# Mutations in a nanobody against an FMN reductase-like protein

The target is an NADPH-dependent FMN reductase-like domain-containing protein from Actinomycetota.

Target sequence: MKILGIAGSPRQNGNTTLLLDEALKGAKEAGASVNKIVLCNREINPCLGCGTCQKEGYCVQEDGMDKIYNATCSSLGIVLAAPIYFNSLNAQTKAFIDRHQCVWARKDVFGEEVTDPETRHARRGLFLAAAGADDHRVFDGALRVVDIFLDVLDVKYYERLLFFRIEKKGAIKTHPTALRDARVAGEHMVIEIARSLGESID

Starting nanobody, numbered sequentially along the chain: QVQLVESGGGLVQAGGSLRLSCAASGFTDSDINRYWYRQAPGKEREWVAAIYIKIGATEYADSVKGRFTISRDNAKNTVYLQMNSLKPEDTAVYYCYVYEYGNYWGQGTQVTVSA

Structure prediction before any mutation:
């Protein structure tokens, strides 16, 4: 069982990357294989809006996304961690999401099975976010985007962990529950995936 | 306005039991995770238990595992902490905590365990 972690933060060891690392630890402790992709370490160009994927079924751009599509479509668990910039996902995360337009096209225009029909029902997503503001509504825009992104990937929304008043690098470490919550969520997402596949968890 | 109100504290002899309650108001989402903390005299506030509602899991600090049970009543937006086999070391003010709508702490309820 493979779990994919997506680190959207542009900062090395940023608050949401620390959350992601804990969730992946929990997943690994539950018996999953984990893979982590750090978006800012890859050349990921924004979608060009060219429409070519709706005609061809694939994106024309050859960059850091080329190897990511297989991971997002074949992993059974997706953990997306991103900071909230301007009441939405940060630019790096949004560009990554927009580049999945070609997956939507394959699925909805060409009628392709973009995920394995035998295991698709067990696919689960976890969203981890942090924002500096003191108003929980700062996540509303990001949540709408993540909903659609997971739906494009045939991923059932498992859980979201949203932490506000997290401004300085490393501040998540002093939050009363955040790192423990992320680890628990990662662990139990793997257990739920295994249960949905008909695997015994006795 | 979010409010958390703890109740059920008191004086009990070692080996006894108490059940704490945390009633939440000011939001109606029953899926919000709930946490119990405690603060003994002269010590920092420490985590005791968590209930992860959507996940369907409970977690406990090692010092209380097997003796304490966290549960909830969905109909009343209320979380409980059943404390059995109490020890003098459990003497503390017990706080309910919620994060998802902000950092909200209850006023606390005193638990005193006599030898």
């Amino acid at each position: 069982m493979k779990i994919l972690g997506i680190a959207g933060s542009p900062r090395q060891n940023g608050n949401t990357t620390l959350l992601l690392d804990e969730a992946l630890k929990g997943a690994k402790e539950a018996g999953a294989s984990v893979n982590k992709i750090v978006l800012c370490n890859r050349e990921i160009n924004p979608c060009l809006g060219c429409g070519t994927c709706q005609k061809e079924g694939y994106c024309v751009q050859e960059d850091g996304m080329d190897k990511i599509y297989n991971a997002t479509c074949s992993s059974l668990g997706i953990v997306l961690a991103a900071p909230i910039y301007f009441n939405s996902l940060n630019a790096q995360t949004k560009a990554f999401i927009d580049r999945h337009q070609c997956v939507w096209a394959r699925k909805d225009v060409f009628g392709e099975e973009v995920t394995d029909p035998e295991t698709r029902h067990a696919r689960r997503g976890l969203f981890l976010a942090a924002a500096g503001a003191d108003d929980h509504r700062v996540f509303d825009g990001a949540l709408r985007v993540v909903d659609i992104f997971l739906d494009v990937l045939d991923v059932k929304y498992y859980e979201r962990l949203l932490f506000f008043r997290i401004e300085k690098k490393g501040a998540i470490k002093t939050h009363p529950t955040a790192l423990r919550d992320a680890r628990v969520a990662g662990e139990h997402m793997v257990i739920e995936i295994a249960r949905s596949l008909g695997e015994s968890i006795d | 306005q979010v409010q958390l109100v703890e109740s059920g504290g008191g004086l009990v002899q070692a080996g006894g039991s108490l059940r704490l309650s945390c009633a939440a108001s000011g939001f109606t989402d029953s899926d919000i995770n709930r946490y119990w903390y405690r603060q003994a005299p002269g010590k920092e506030r420490e985590w005791v238990a968590a209930i992860y509602i959507k996940i369907g899991a409970t977690e406990y600090a090692d010092s209380v595992k097997g003796r304490f049970t966290i549960s909830r009543d969905n109909a009343k937006n209320t979380v409980y902490l059943q404390m059995n086999s109490l020890k003098p070391e459990d003497t503390a003010v017990y706080y309910c905590y919620v994060y998802e709508y902000g950092n909200y702490w209850g006023q606390g309820t005193q638990v005193t365990v006599s030898a």

Nothing here is measured in a laboratory: structures and outcomes alike are computed predictions.

1. The first variant changes binder Lys54 to Val, Tyr97 to Trp and Tyr99 to Asp. Lys54, in CDR2, forms a salt bridge with target Glu159. In CDR3, Tyr97 rests on target Pro176 and Thr177, while Tyr99 contacts target Phe163, Phe164 and His175 and hydrogen-bonds to the Phe164 backbone. Given these mutations, the binder is expected to bind far worse than the starting design, which remains the running best. No reliable pose emerges, and the loss cannot be assigned to one mutation.

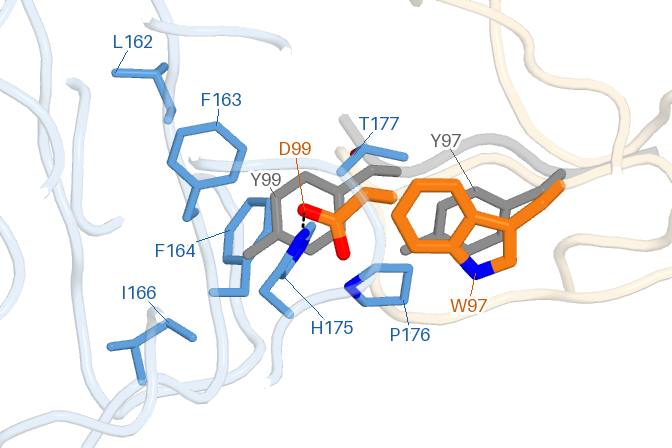
Tyr99 to Asp and Tyr97 to Trp near target Phe163, Phe164, His175 and Pro176, with old side chains gray, new ones orange and target residues blue. Each close-up shows one of several predicted models, with close polar atoms joined by dashes; the description keeps to bonds found in a majority of the models.

2. Gly102 to Leu alters a CDR3 residue that grazes target Phe164. Bearing this mutation, the binder is predicted to bind much less strongly, and it is dropped. The complex is too uncertain to interpret, and the faint original contact does not explain the loss.

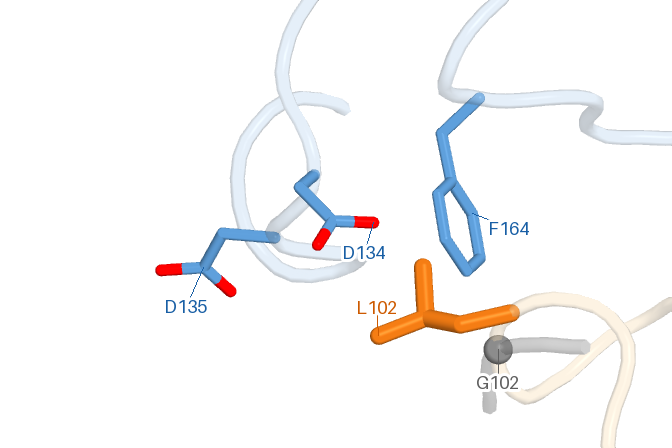
Gly102 to Leu, overlaid on the earlier pose, near target Asp134, Asp135 and Phe164.

3. Tyr101 to Gly removes a CDR3 ring that lies against target His136. The mutation seems to help predicted binding, and the variant becomes the running best. Gly101 only brushes target Phe164, and binder Lys54 loses its salt bridge to target Glu159. The His136 contact appears dispensable, but the contacts do not account for the gain.

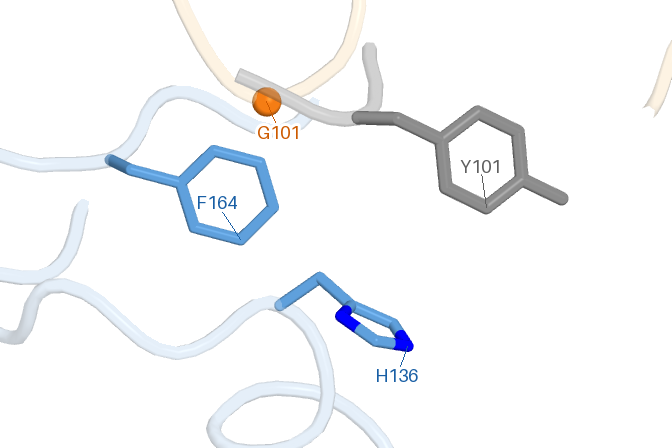
Tyr101 to Gly near target His136 and Phe164.

4. Tyr52 to His replaces a CDR2 residue that hydrogen-bonds to Asp181 and sits against Asp181 and Val184 on a target helix. With it in the sequence, expected affinity is far lower, and the running best stands. No dependable pose results. Histidine can donate a hydrogen bond but may be too short to make this one.

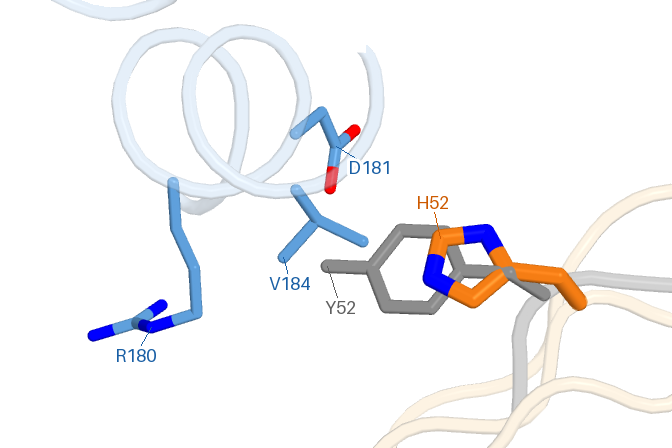
Tyr52 to His, overlaid on the earlier pose, near target Arg180, Asp181 and Val184.

5. Tyr52 to Phe keeps the ring beside target Val184 and removes the hydroxyl available to target Asp181. The model says this greatly weakens the interface, so Tyr52 stays. The binder has no convincing placement. Because only the hydroxyl differs, its hydrogen bond is probably central to this position.

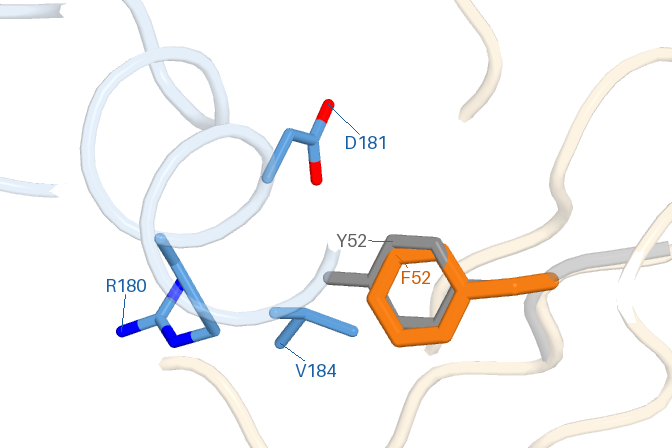
Tyr52 to Phe, overlaid on the earlier pose, near target Arg180, Asp181 and Val184.

6. This variant combines Ile32 to Leu, Lys54 to Arg and Ala57 to Val. Ile32, in CDR1, has no consistent target contact. In CDR2, Lys54 now only skims target Glu159, and Ala57 meets target His188. Given these mutations, the binder is predicted to bind better, and all three enter the running best. Arg54 restores the Glu159 salt bridge and hydrogen-bonds to the backbone of target Arg160, despite their like charges. Val57 keeps the His188 contact, Leu32 stays off the interface, and binder Ile55 trades target Ala185 and His188 for Glu159. Arginine's reach and extra hydrogen-bond donors may help, though no variant isolates them.

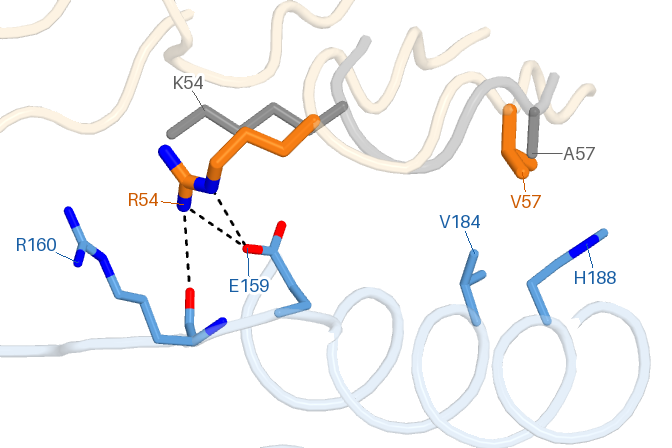
Lys54 to Arg and Ala57 to Val near target Glu159, Arg160, Val184 and His188.

7. The next mutations are Tyr35 to Glu, Glu59 to Ile and Tyr97 to Arg. Tyr35, in CDR1, contacts target Thr177 and hydrogen-bonds to target Asp181. Glu59, in CDR2, lies on target Val184 near Glu187 and hydrogen-bonds to His188, while Tyr97 covers target Pro176 and Thr177. So mutated, the binder is predicted to bind much less strongly and is set aside. Its pose is unresolved. Glu35 could repel target Asp181, but all three mutations remove established interactions.

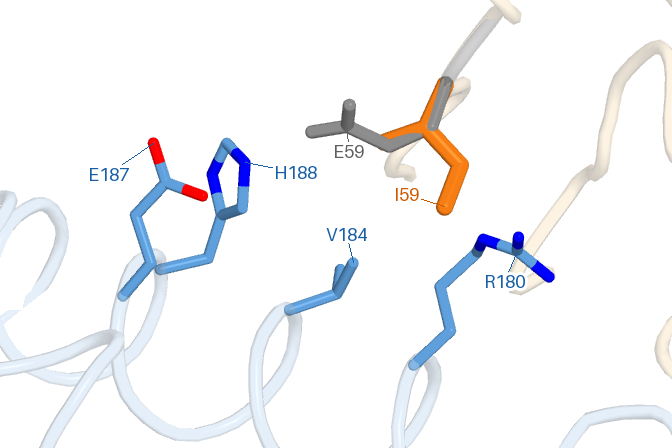
Glu59 to Ile, overlaid on the earlier pose, near target Val184, Glu187 and His188.

8. Ile55 to Leu, Gly102 to Lys and Asn103 to Gln come together. Ile55, in CDR2, contacts target Tyr158 and Glu159. In CDR3, Gly102 grazes target Arg165 and Asn103 rests on target Pro176. The set seems to hurt predicted binding and is not kept. Leu55 and Gln103 retain the same partners, and Lys102 makes no lasting contact. Binder Tyr99 gains contact with target Phe164, but Arg54 loses its hydrogen bond to the target Arg160 backbone, which may contribute to the decline.

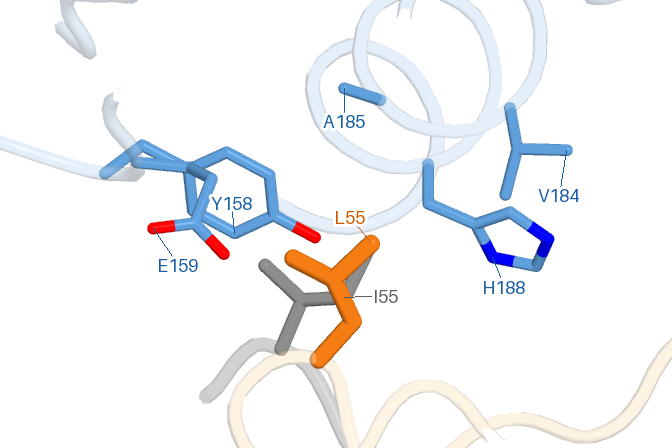
Ile55 to Leu near target Tyr158, Glu159 and His188.

9. Tyr97 to Asn changes only the ring lying on target Pro176 and Thr177. Once it is in the sequence, expected affinity is lower, and Tyr97 is retained. Asn97 hardly reaches Thr177 and leaves Pro176, although the binder Gly101 backbone gains a hydrogen bond to target Arg165. Aromatic rings stack well on proline, and a small amide probably cannot replace that surface.

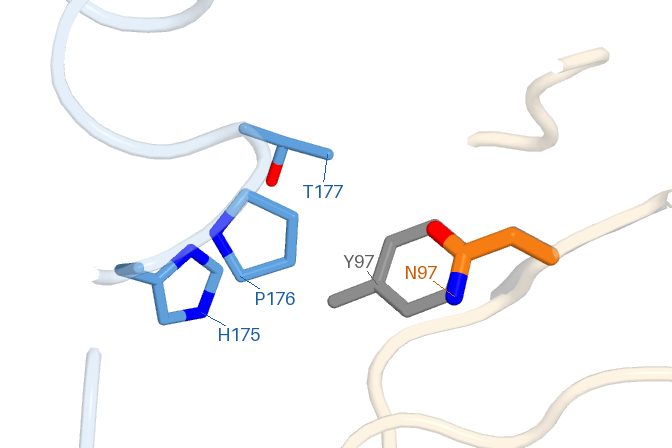
Tyr97 to Asn near target His175, Pro176 and Thr177.

10. This variant carries Asn33 to His, Arg54 to Lys and Gly102 to Met. Asn33, in CDR1, lightly touches target Glu159 and Leu161, Arg54 bonds to target Glu159 and the Arg160 backbone, and Gly102 brushes target Arg165. The model says the interface weakens greatly, leaving the running best unchanged. No trustworthy pose is found. Earlier designs dock with Lys54, so that reversal alone is an unlikely explanation.

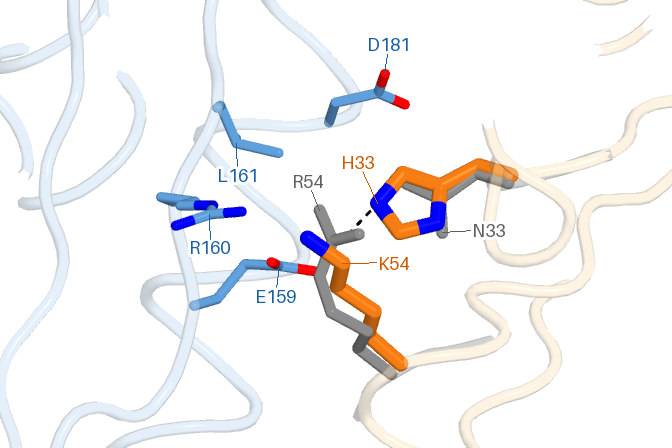
Arg54 to Lys and Asn33 to His near target Glu159, Arg160 and Leu161.

11. Asn33 to Arg, Glu59 to Gln and Gly102 to Glu alter two marginal contacts and the residue that hydrogen-bonds to target His188. Given these, the binder is expected to bind far worse, and none is carried forward. The placement is again uncertain. Gln59 should ease repulsion from target Glu187, but the accompanying mutations obscure its own effect.

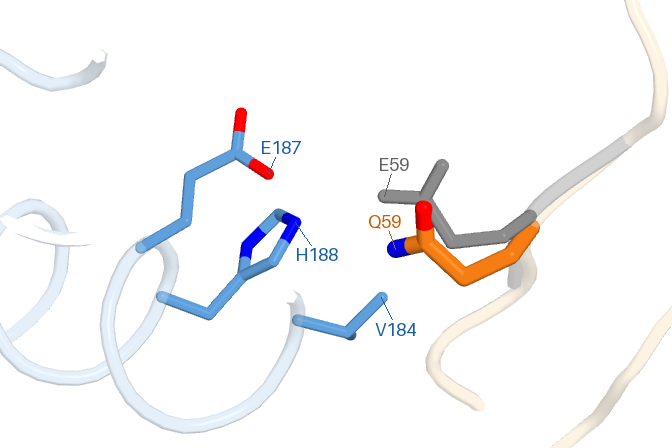
Glu59 to Gln, overlaid on the earlier pose, near target Val184, Glu187 and His188.

12. Ile53 to Val and Thr58 to Ile, at CDR2 positions without regular target contact, join Gly102 to Lys, beside target Arg165. Bearing all three, the binder is predicted to bind more strongly and becomes the running best. None of the new side chains holds a contact, and framework Tyr37 loses its contact with target Thr177, so the contacts do not explain the gain. An indirect effect on loop shape is possible. Lys102 also appears in variant 8, so its companions evidently matter.

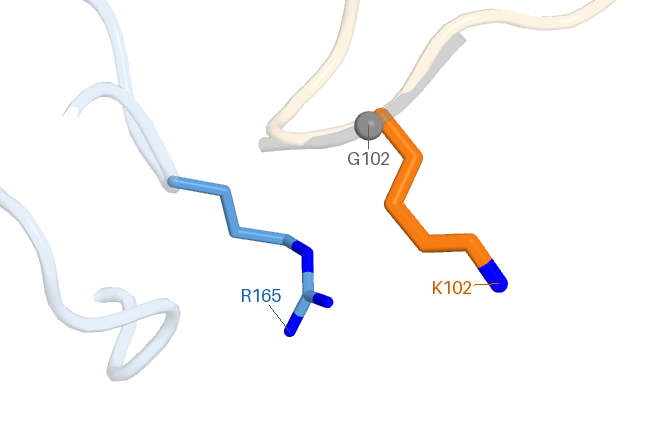
Gly102 to Lys near target Arg165.

13. Gly101 to Leu adds a side chain where the binder just reaches target Phe164. The mutation seems roughly neutral for predicted binding, and Gly101 stays. Leu101 settles against target His136 and Phe164. The position apparently tolerates some bulk, but the added contact brings no clear benefit.

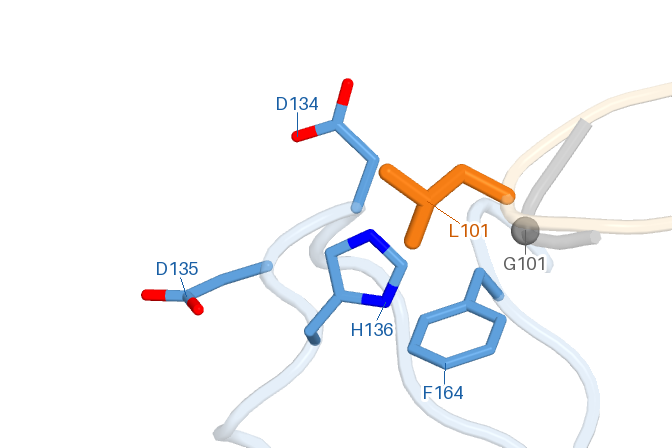
Gly101 to Leu near target His136 and Phe164.

14. Tyr52 to Arg places a positive charge where the tyrosine meets target Asp181 and Val184. With it in place, expected affinity is far lower, and the running best stands. Arg52 forms a salt bridge with Asp181 and touches Val184, but sits near the like charge of target Arg180. Binder Glu59 leaves Val184 and pairs with Arg180, while binder Tyr35 no longer rests against Asp181. The new salt bridges probably cannot replace the tyrosine's fit.

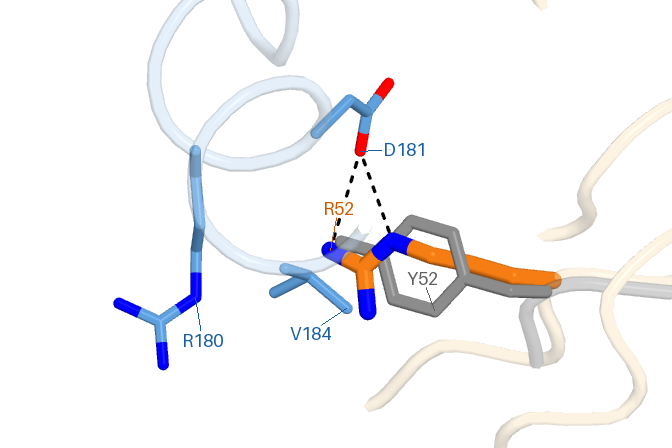
Tyr52 to Arg near target Arg180, Asp181 and Val184.

15. Tyr52 to Ala removes both the ring and the hydroxyl facing target Asp181 and Val184. The model says the interface weakens greatly, and the mutation is discarded. No credible pose remains. Together with His, Phe and Arg, this suggests that the site needs a ring and a well-placed hydroxyl at once.

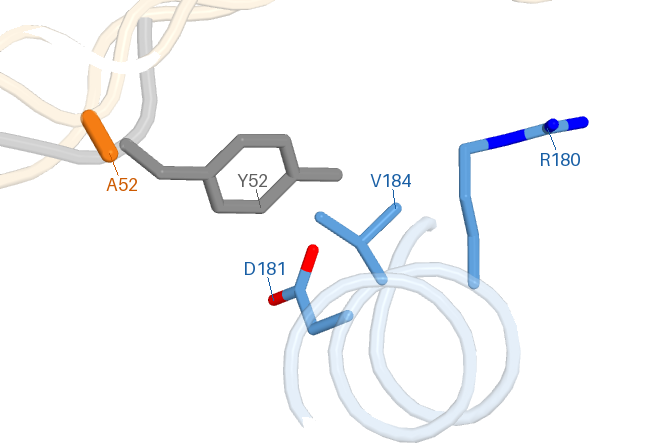
Tyr52 to Ala, overlaid on the earlier pose, near target Arg180, Asp181 and Val184.

The best design overall is variant 12, which has a confidently modelled interface and is predicted to bind far better than the start. It carries Ile32 to Leu, Ile53 to Val, Lys54 to Arg, Ala57 to Val, Thr58 to Ile, Tyr101 to Gly and Gly102 to Lys.

Final sequence: QVQLVESGGGLVQAGGSLRLSCAASGFTDSDLNRYWYRQAPGKEREWVAAIYVRIGVIEYADSVKGRFTISRDNAKNTVYLQMNSLKPEDTAVYYCYVYEGKNYWGQGTQVTVSA

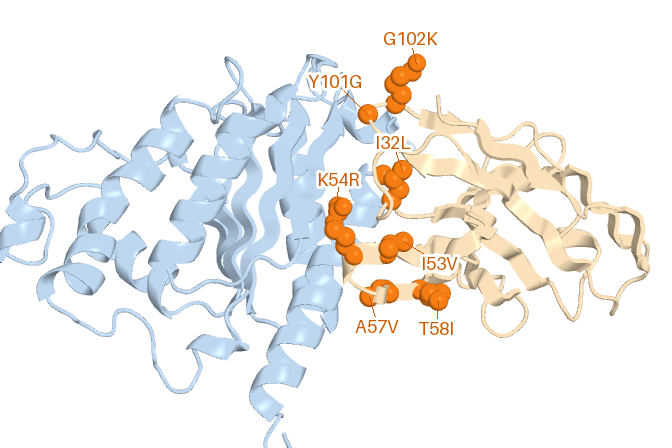
The final complex, with the target pale blue, the binder pale orange and side chains that differ from the start as orange spheres.

Against this target, the predictions favor an interface built on tyrosines. Binder Tyr52 has the strongest support, covering target Val184 and hydrogen-bonding to Asp181, and Tyr97 supplies a broad ring against target Pro176 and Thr177. Other contacts in the favored design are not tested singly. Tyr35 also bonds to target Asp181, Tyr37 and Tyr99 bond to the backbones of target Pro176 and Phe164, and Trp47 and Trp105 rest on target Arg180 and Pro176. Around these, the favored design has a positive Arg54 facing target Glu159, aliphatic Ile55 and Val57 against target Tyr158 and His188, and Glu59 hydrogen-bonding to His188. Binder position 101 does well with glycine or leucine, while the effect of changing 102 appears to depend on the side chain and its context. The predictions argue against replacing Tyr52, shrinking Tyr97 or changing several anchoring residues at once, and against assuming that an extra contact or salt bridge improves predicted binding.